A proline sits on a strand of the HicA-family addiction module toxin from the Terrabacteria group, at the heart of the site considered here. Nearby are a cluster of arginine and lysine side chains and the face of a helix. The binder is a nanobody (VHH).

Target sequence: MKYKTLVARVRKAAKAKDVPFEMRRQKGSHQVWTCGATPVTIPKHKEINEITAESICKALETELGEKWWR

Starting nanobody: QVQLVESGGGLVQPGGSLRLSCAASGFKYDKTLDTWVRQAPGKGPEWIATIEKDGDLLYDDSTKGRFTISRDNAKNTLYLQMTSLKPEDTALYYCAKMYIESLSGKERYTYYRGPGTQVTVSS

Modelled complex:
Amino acid sequence: MKYKTLVARVRKAAKAKDVPFEMRRQKGSHQVWTCGATPVTIPKHKEINEITAESICKALETELGEKWWR
Amino acid sequence: QVQLVESGGGLVQPGGSLRLSCAASGFKYDKTLDTWVRQAPGKGPEWIATIEKDGDLLYDDSTKGRFTISRDNAKNTLYLQMTSLKPEDTALYYCAKMYIESLSGKERYTYYRGPGTQVTVSS
């Protein structure tokens, strides 16, 4: 999955839930974001491994809903 | 069985201090993203601070300078030192951990949140 696609998908779902989605820090290719009260690490690579992308989405289920990315 | 248990909450006067603890069990304390969150009555959850896997610290601006996040890897315990407490700090405080598990040769990101400990700041 492309980085831009993952970020855009989270941003859209967060907006629909009226939940802030903010980047807090970037170190090289690693970014820490908060979605509501939940921090996640997102690698800024052109392509993100699908297992990694799914794990990020699962980490945000408490903010965005169960299986929100499906 | 992974568990997170917060403690150290209570009633405190304005200007007071508290140290919250979050004891983790059933998990090897490695490669985790450790976080404190609070929720005041009638409000949504609020991010306070995070310790990254490499030990770097992130704070929300609203409590920066008054609250300090730390962890003791040997005790598998996360701390939040709170000072100069105000009535608006009254909330239920939760800890959360994001960690990686290897299951059948695949990595899984897991996010776990404890039940919380109540902090009440009132004269």
């Amino acid at each position: 999955m492309k980085y831009k696609t993952l970020v855009a998908r989270v941003r859209k779902a967060a907006k629909a839930k009226d939940v802030p989605f903010e980047m807090r820090r970037q170190k090289g290719s690693h970014q820490v974001w908060t979605c509501g009260a939940t921090p996640v690490t997102i690698p800024k690579h052109k392509e993100i491994n699908e297992i990694t992308a799914e794990s990020i989405c699962k980490a945000l289920e408490t903010e965005l809903g169960e299986k929100w990315w499906r | 069985q992974v568990q997170l248990v917060e403690s150290g909450g209570g009633l405190v006067q304005p200007g007071g201090s508290l140290r919250l603890s979050c004891a983790a069990s059933g998990f090897k304390y490695d490669k985790t993203l450790d976080t404190w969150v609070r929720q005041a009555p009638g409000k949504g959850p609020e991010w306070i601070a995070t310790i990254e896997k490499d030990g770097d610290l992130l704070y929300d601006d609203s409590t920066k300078g008054r609250f300090t996040i730390s962890r003791d890897n040997a005790k598998n315990t996360l701390y939040l030192q709170m000072t100069s407490l105000k009535p608006e700090d009254t909330a239920l405080y939760y800890c959360a951990k994001m960690y990686i598990e290897s299951l059948s040769g695949k990595e899984r990101y897991t996010y776990y949140r404890g039940p919380g400990t109540q902090v009440t700041v009132s004269s």

Every structure and effect described here comes from computational prediction, and none has been measured. Numbering runs sequentially along each chain, without an antibody scheme.

At the start, the nanobody's L33 and T35 in CDR1 cover that proline, target P39. CDR2 meets the basic cluster, and CDR3 reaches the helix. Each candidate is built on the baseline, the best design so far, and compared with it. Residues belong to the binder unless assigned to the target.

## Candidate 1

Q: S104 in CDR3 has no lasting contact with the target. What does S104→I do?

A: Predicted binding is about the same, and serine stays. Isoleucine finds no partner either, so its hydrophobic surface probably goes unused.

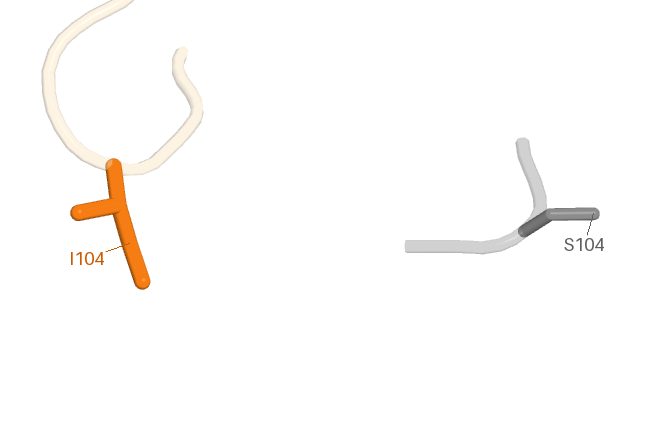
S104→I, with the old binder overlaid on the new pose, the old side chain gray and the new one orange; target residues, blue in close-ups, are too distant to appear. Here and below, any dashes link polar atoms that lie close in one sampled model; the text goes by what most predictions agree on, which may be fewer bonds.

## Candidate 2

Q: Y111 in CDR3 rests against target T38. How does Y111→L fare?

A: Computed binding holds level, leaving the baseline as it is. Leucine gives up that contact and only grazes target A59, suggesting that the ring contributes little here.

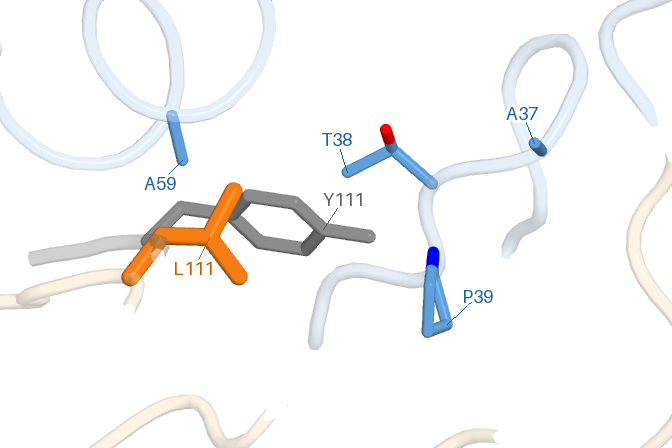
Y111→L with target A37, T38, P39 and A59.

## Candidate 3

Q: T35 touches target P39, D54 forms a salt bridge with target K27, and Y109 lies against target T52 and S55. What follows from T35→I/D54→W/Y109→L?

A: Predicted binding is weaker, and the set is dropped. I35 still touches the proline, W54 trades the salt bridge for packing against target H30, and L109 shifts to target A59. The lost charge pair may matter, but no single change can be blamed.

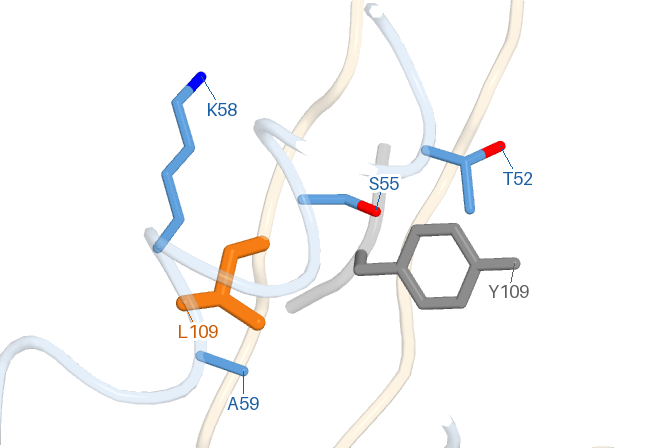
Y109→L with target T52, S55, K58 and A59.

## Candidate 4

Q: L33 covers target P39, L57 makes a backbone hydrogen bond to target R25, and L58 contacts target R24, R25 and V32. What about L33→F/L57→F/L58→F?

A: Computed binding goes down, so the leucines remain. F33 moves from the proline to target V32, F57 loses the hydrogen bond, and F58 loses target R25. Together, the rigid rings seem to fit these strands less well.

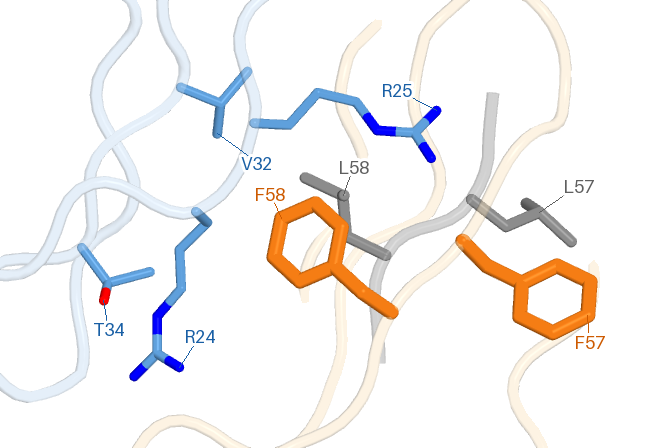
L57→F/L58→F with target R24, R25, V32 and T34.

## Candidate 5

Q: D56 in CDR2 forms salt bridges with target R25 and K27. Does lengthening it with D56→E matter?

A: Predicted binding hardly moves, and aspartate stays. Glutamate lies against target R25 but makes neither bridge. The contacts do not explain why that loss is tolerated.

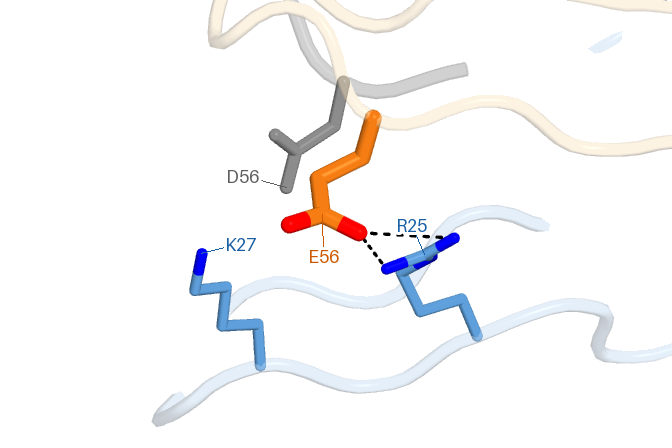
D56→E with target R25 and K27.

## Candidate 6

Q: R108 in CDR3 just brushes target S55 on the helix. What comes of R108→N?

A: The baseline stands, with computed binding essentially unchanged. Asparagine hydrogen-bonds to that serine, but the new bond may only repay the cost of displacing water.

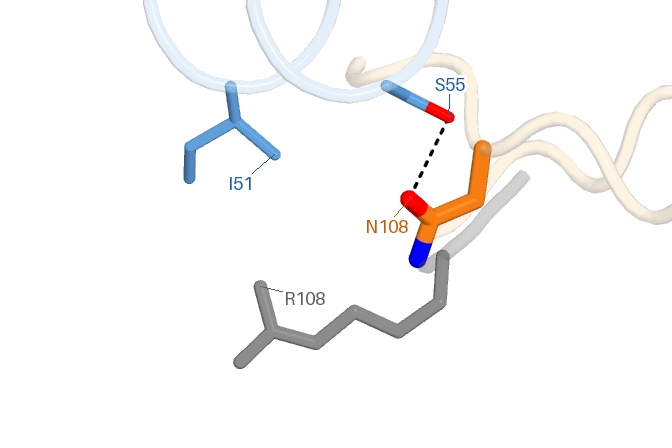
R108→N with target I51 and S55.

## Candidate 7

Q: K106 in CDR3 makes glancing contact with target I51. How does K106→A compare?

A: Predicted binding is stronger, and this becomes the baseline. Alanine settles against target N49 and I51. A methyl group probably lets the loop approach the start of the helix more easily than a long, charged side chain does.

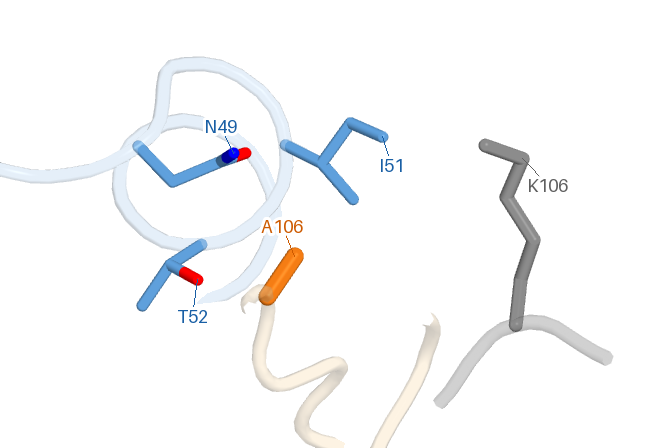
K106→A with target N49, I51 and T52, the old binder overlaid on the new pose.

## Candidate 8

Q: E52 in CDR2 forms a salt bridge with target R25 and touches target V32. What happens with E52→L?

A: Computed binding stays about where it was, and the change is not kept. Leucine retains the valine contact without the bridge, so a better hydrophobic match may offset the lost charge.

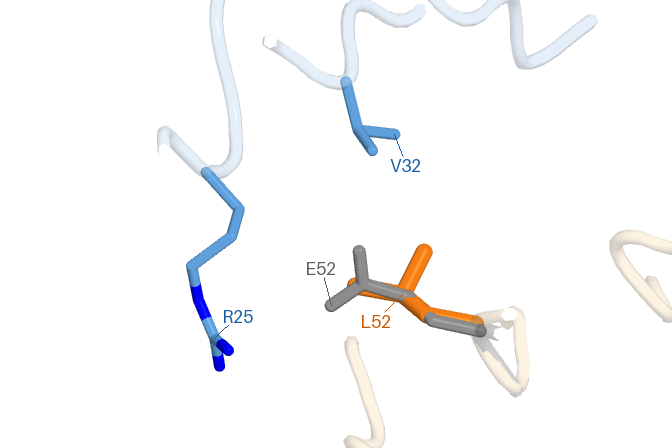
E52→L with target R25 and V32.

## Candidate 9

Q: E52 still pairs with target R25 and touches target V32. What happens with E52→V?

A: Computed binding goes up, and valine is carried forward. It packs against both target residues, while D54 picks up a salt bridge to target R25 and M98 reaches target A59. Since leucine brings no gain, valine's shorter, branched shape probably matters more than hydrophobicity alone.

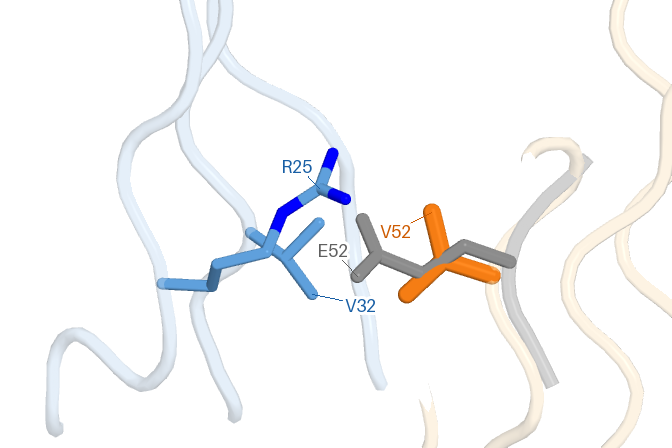
E52→V with target R25 and V32.

## Candidate 10

Q: Next door, K53 has no consistent partner on the target. What does K53→Y do?

A: Stronger predicted binding makes this the new baseline. Tyrosine lies against target T41, which also gains packing from L33 and a hydrogen bond from Y109. The benefit may come from several residues closing around that threonine.

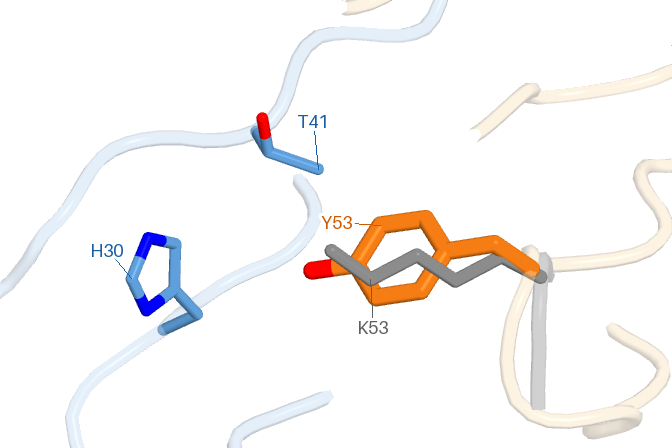
K53→Y with target H30 and T41.

## Candidate 11

Q: K28 in CDR1 has no consistent partner on the target. What does K28→T do?

A: It makes no appreciable difference to computed binding, and lysine stays. Threonine also fails to engage the target, as expected for a position outside the interface.

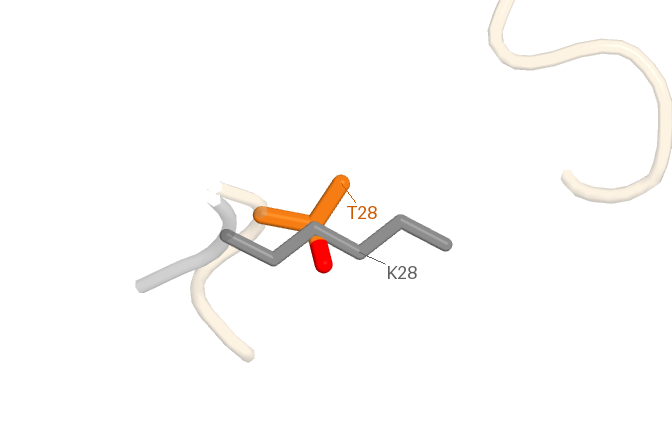
K28→T, with no target residue near enough to draw.

## Candidate 12

Q: Y109 hydrogen-bonds to the backbone and side chain of target T41, has a backbone hydrogen bond to target S55, and packs against both and target I56. How does Y109→Q fare?

A: Predicted binding is stronger, and glutamine joins the baseline. It preserves the hydrogen bonds while shedding the packing against the helix, and Y53 loses its contact with target T41. A slimmer, flexible side chain may make the same bonds with less strain, though the contacts alone do not explain the gain.

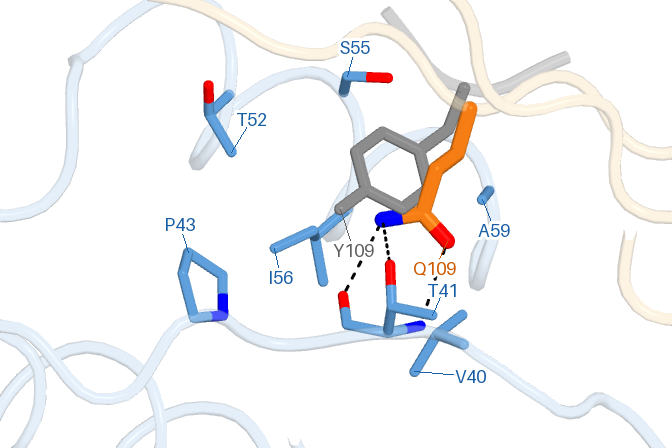
Y109→Q with target V40, T41, P43, T52, S55, I56 and A59.

## Candidate 13

Q: T50 in CDR2 only skims target P39. What is the effect of T50→W?

A: Computed binding goes down sharply, so threonine remains. Tryptophan contacts target T34, A37, T38 and P39, but T35 loses the proline, L33 loses target V40, and L58 loses target R25. The large ring probably acts as a wedge, making its own contacts at its neighbours' expense.

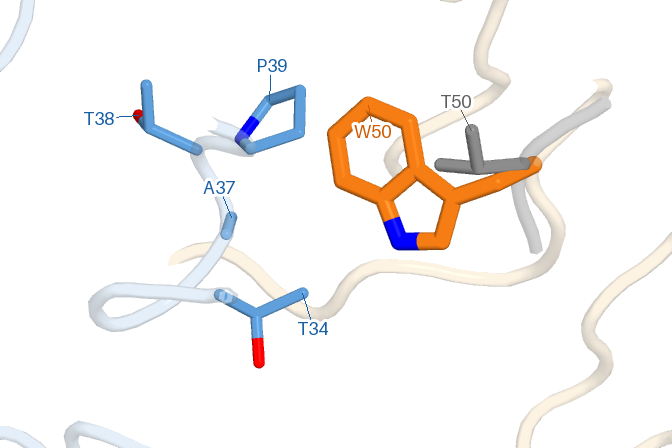
T50→W with target T34, A37, T38 and P39.

## Candidate 14

Q: L33 now lies along target P39, V40 and T41. Where does L33→Y lead?

A: Predicted binding is much weaker, and leucine stays. Tyrosine keeps those contacts, adds target V32 and hydrogen-bonds to target T41. However, V52 loses target V32, and Q109 loses its bond to the target T41 side chain. The ring appears to compete for partners that are already well served.

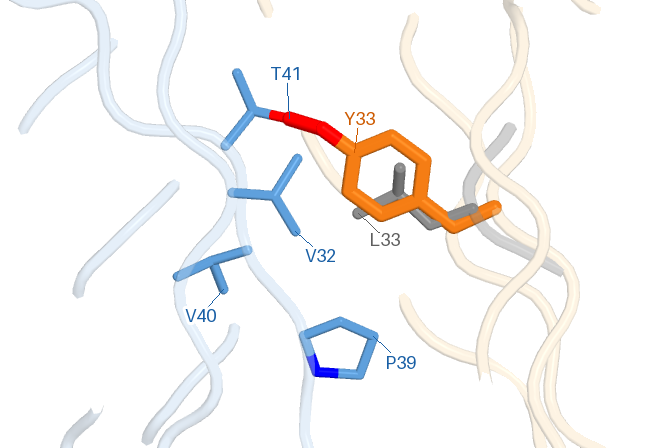
L33→Y with target V32, P39, V40 and T41.

## Candidate 15

Q: L58 in CDR2 rests against target R25 and V32. What results from L58→P?

A: There is a large drop in computed binding, and the change is discarded. Proline loses both contacts and merely grazes target R24. With its constrained backbone and no amide hydrogen, it may also distort this stretch of the nanobody.

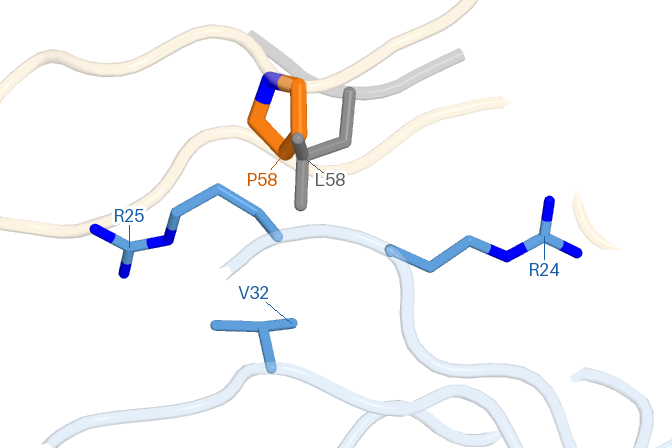
L58→P with target R24, R25 and V32.

## Candidate 16

Q: In CDR3, G105 brushes target N49, A106 contacts target N49 and I51, and Y111 meets target T38. What about G105→S/A106→V/Y111→H?

A: Predicted binding is similar, and the baseline holds. Serine skims target N49 and T52, valine keeps only target I51, and histidine stays on target T38. E107 gains contact with target H30, including a hydrogen bond, so small gains and losses may cancel.

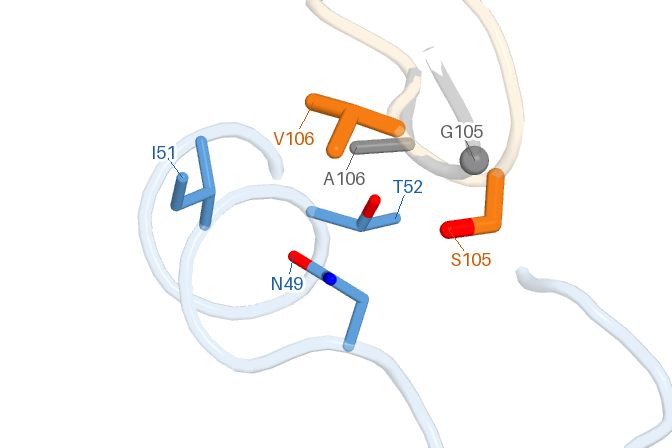
G105→S/A106→V with target N49, I51 and T52.

## Candidate 17

Q: L33 covers target P39 through T41, D54 forms salt bridges with target R25 and K27, and I100 just reaches target T41. How does L33→F/D54→T/I100→L compare?

A: Far weaker predicted binding rules the set out. F33 leaves its strand for target V32, T54 touches target K27 without either bridge, and L100 packs against target T41. V52 and Q109 suffer the same losses as with L33→Y, which casts suspicion on the ring, although the three changes cannot be separated.

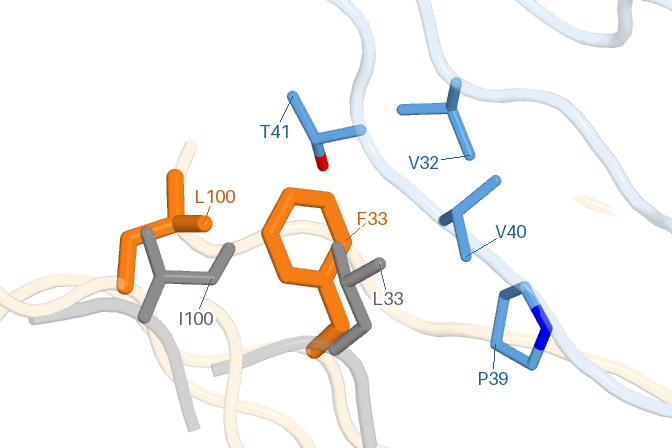
L33→F/I100→L with target V32, P39, V40 and T41.

## Candidate 18

Q: I100 in CDR3 makes only light contact with target T41. What does I100→Q bring?

A: Computed binding goes down, and isoleucine remains. Glutamine packs against target T41, but L33 shifts from there toward target V32, and Q109 loses its bond to the threonine's side chain. Crowding around that threonine is a plausible cause.

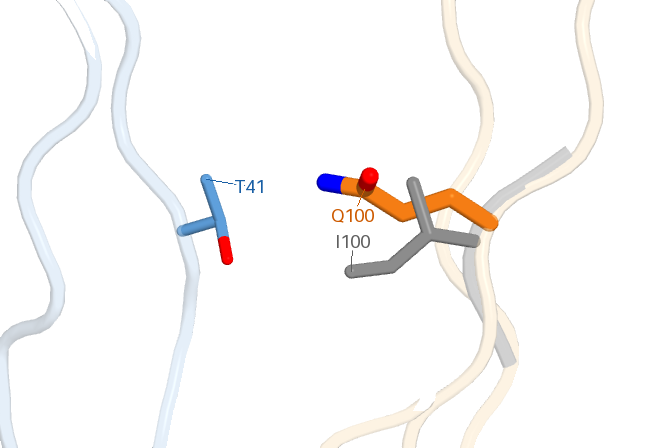
I100→Q with target T41.

## Candidate 19

Q: In CDR3, M98 touches target A59, while Y99 and S102 have no lasting target contact. What follows from M98→L/Y99→V/S102→P?

A: Predicted binding is stronger, and all three changes are kept. L98 packs against target V40, while V99 and P102 still lack partners. Elsewhere, L33 gains target V32, P45 gains target A37, and Y111 reaches target A59. Closer packing or a stiffer loop could be responsible, but no change can be credited alone.

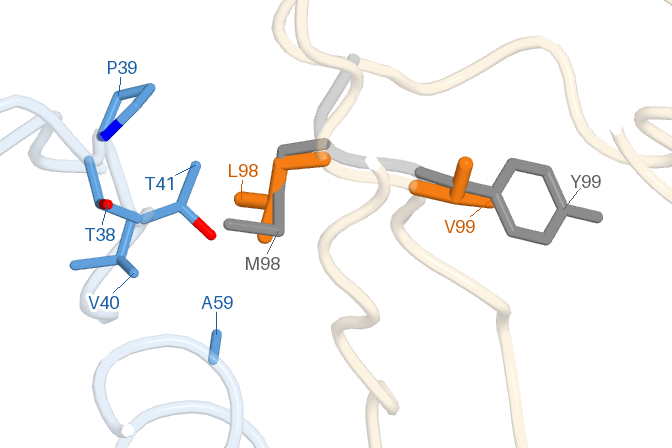
M98→L/Y99→V with target T38, P39, V40, T41 and A59.

## What this target wants

The best design overall is candidate 19, whose predicted binding is far stronger than the starting nanobody's. It carries E52→V/K53→Y/M98→L/Y99→V/S102→P/K106→A/Y109→Q.

Final sequence: QVQLVESGGGLVQPGGSLRLSCAASGFKYDKTLDTWVRQAPGKGPEWIATIVYDGDLLYDDSTKGRFTISRDNAKNTLYLQMTSLKPEDTALYYCAKLVIEPLSGAERQTYYRGPGTQVTVSS

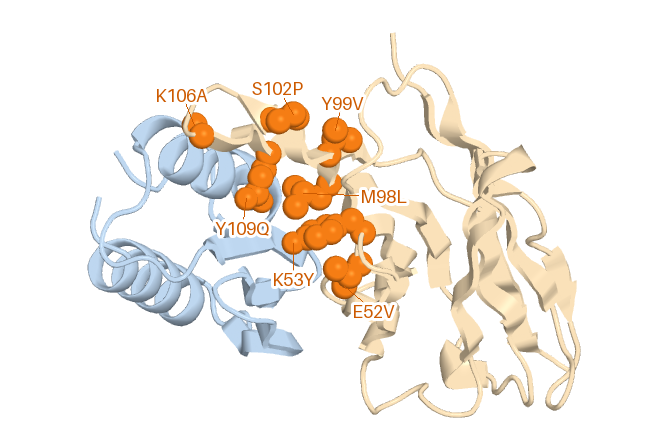
The whole final complex, with the target pale blue, the binder pale orange and the side chains that differ from the start as orange spheres.

The predictions favor compact, mostly aliphatic side chains over the target's strands. L33 spans target V32 and P39 through T41, T35 shares the proline, and L98 meets target V40. V52 and L58 both pack against target R25 and V32. The framework extends this surface, with V37, P45 and W47 around target A37.

At the basic cluster, the favored design places the acidic D54 and D56 against target R25 and K27, though glutamate is tolerated at 56. Near the helix, the predictions prefer a small residue at 106 and glutamine at 109, which links target T41 and S55 through hydrogen bonds. Tyrosine is preferred to lysine at 53, even though its direct contact does not persist. Positions 28, 104, 108 and 111 accept the substitutions tried.

The changes to avoid, by these predictions, are aromatic rings at 33, tryptophan at 50, proline at 58 and glutamine at 100. Several of these add contacts of their own while computed binding falls, so judge a new side chain also by whether its neighbours keep their hold on target P39 and T41.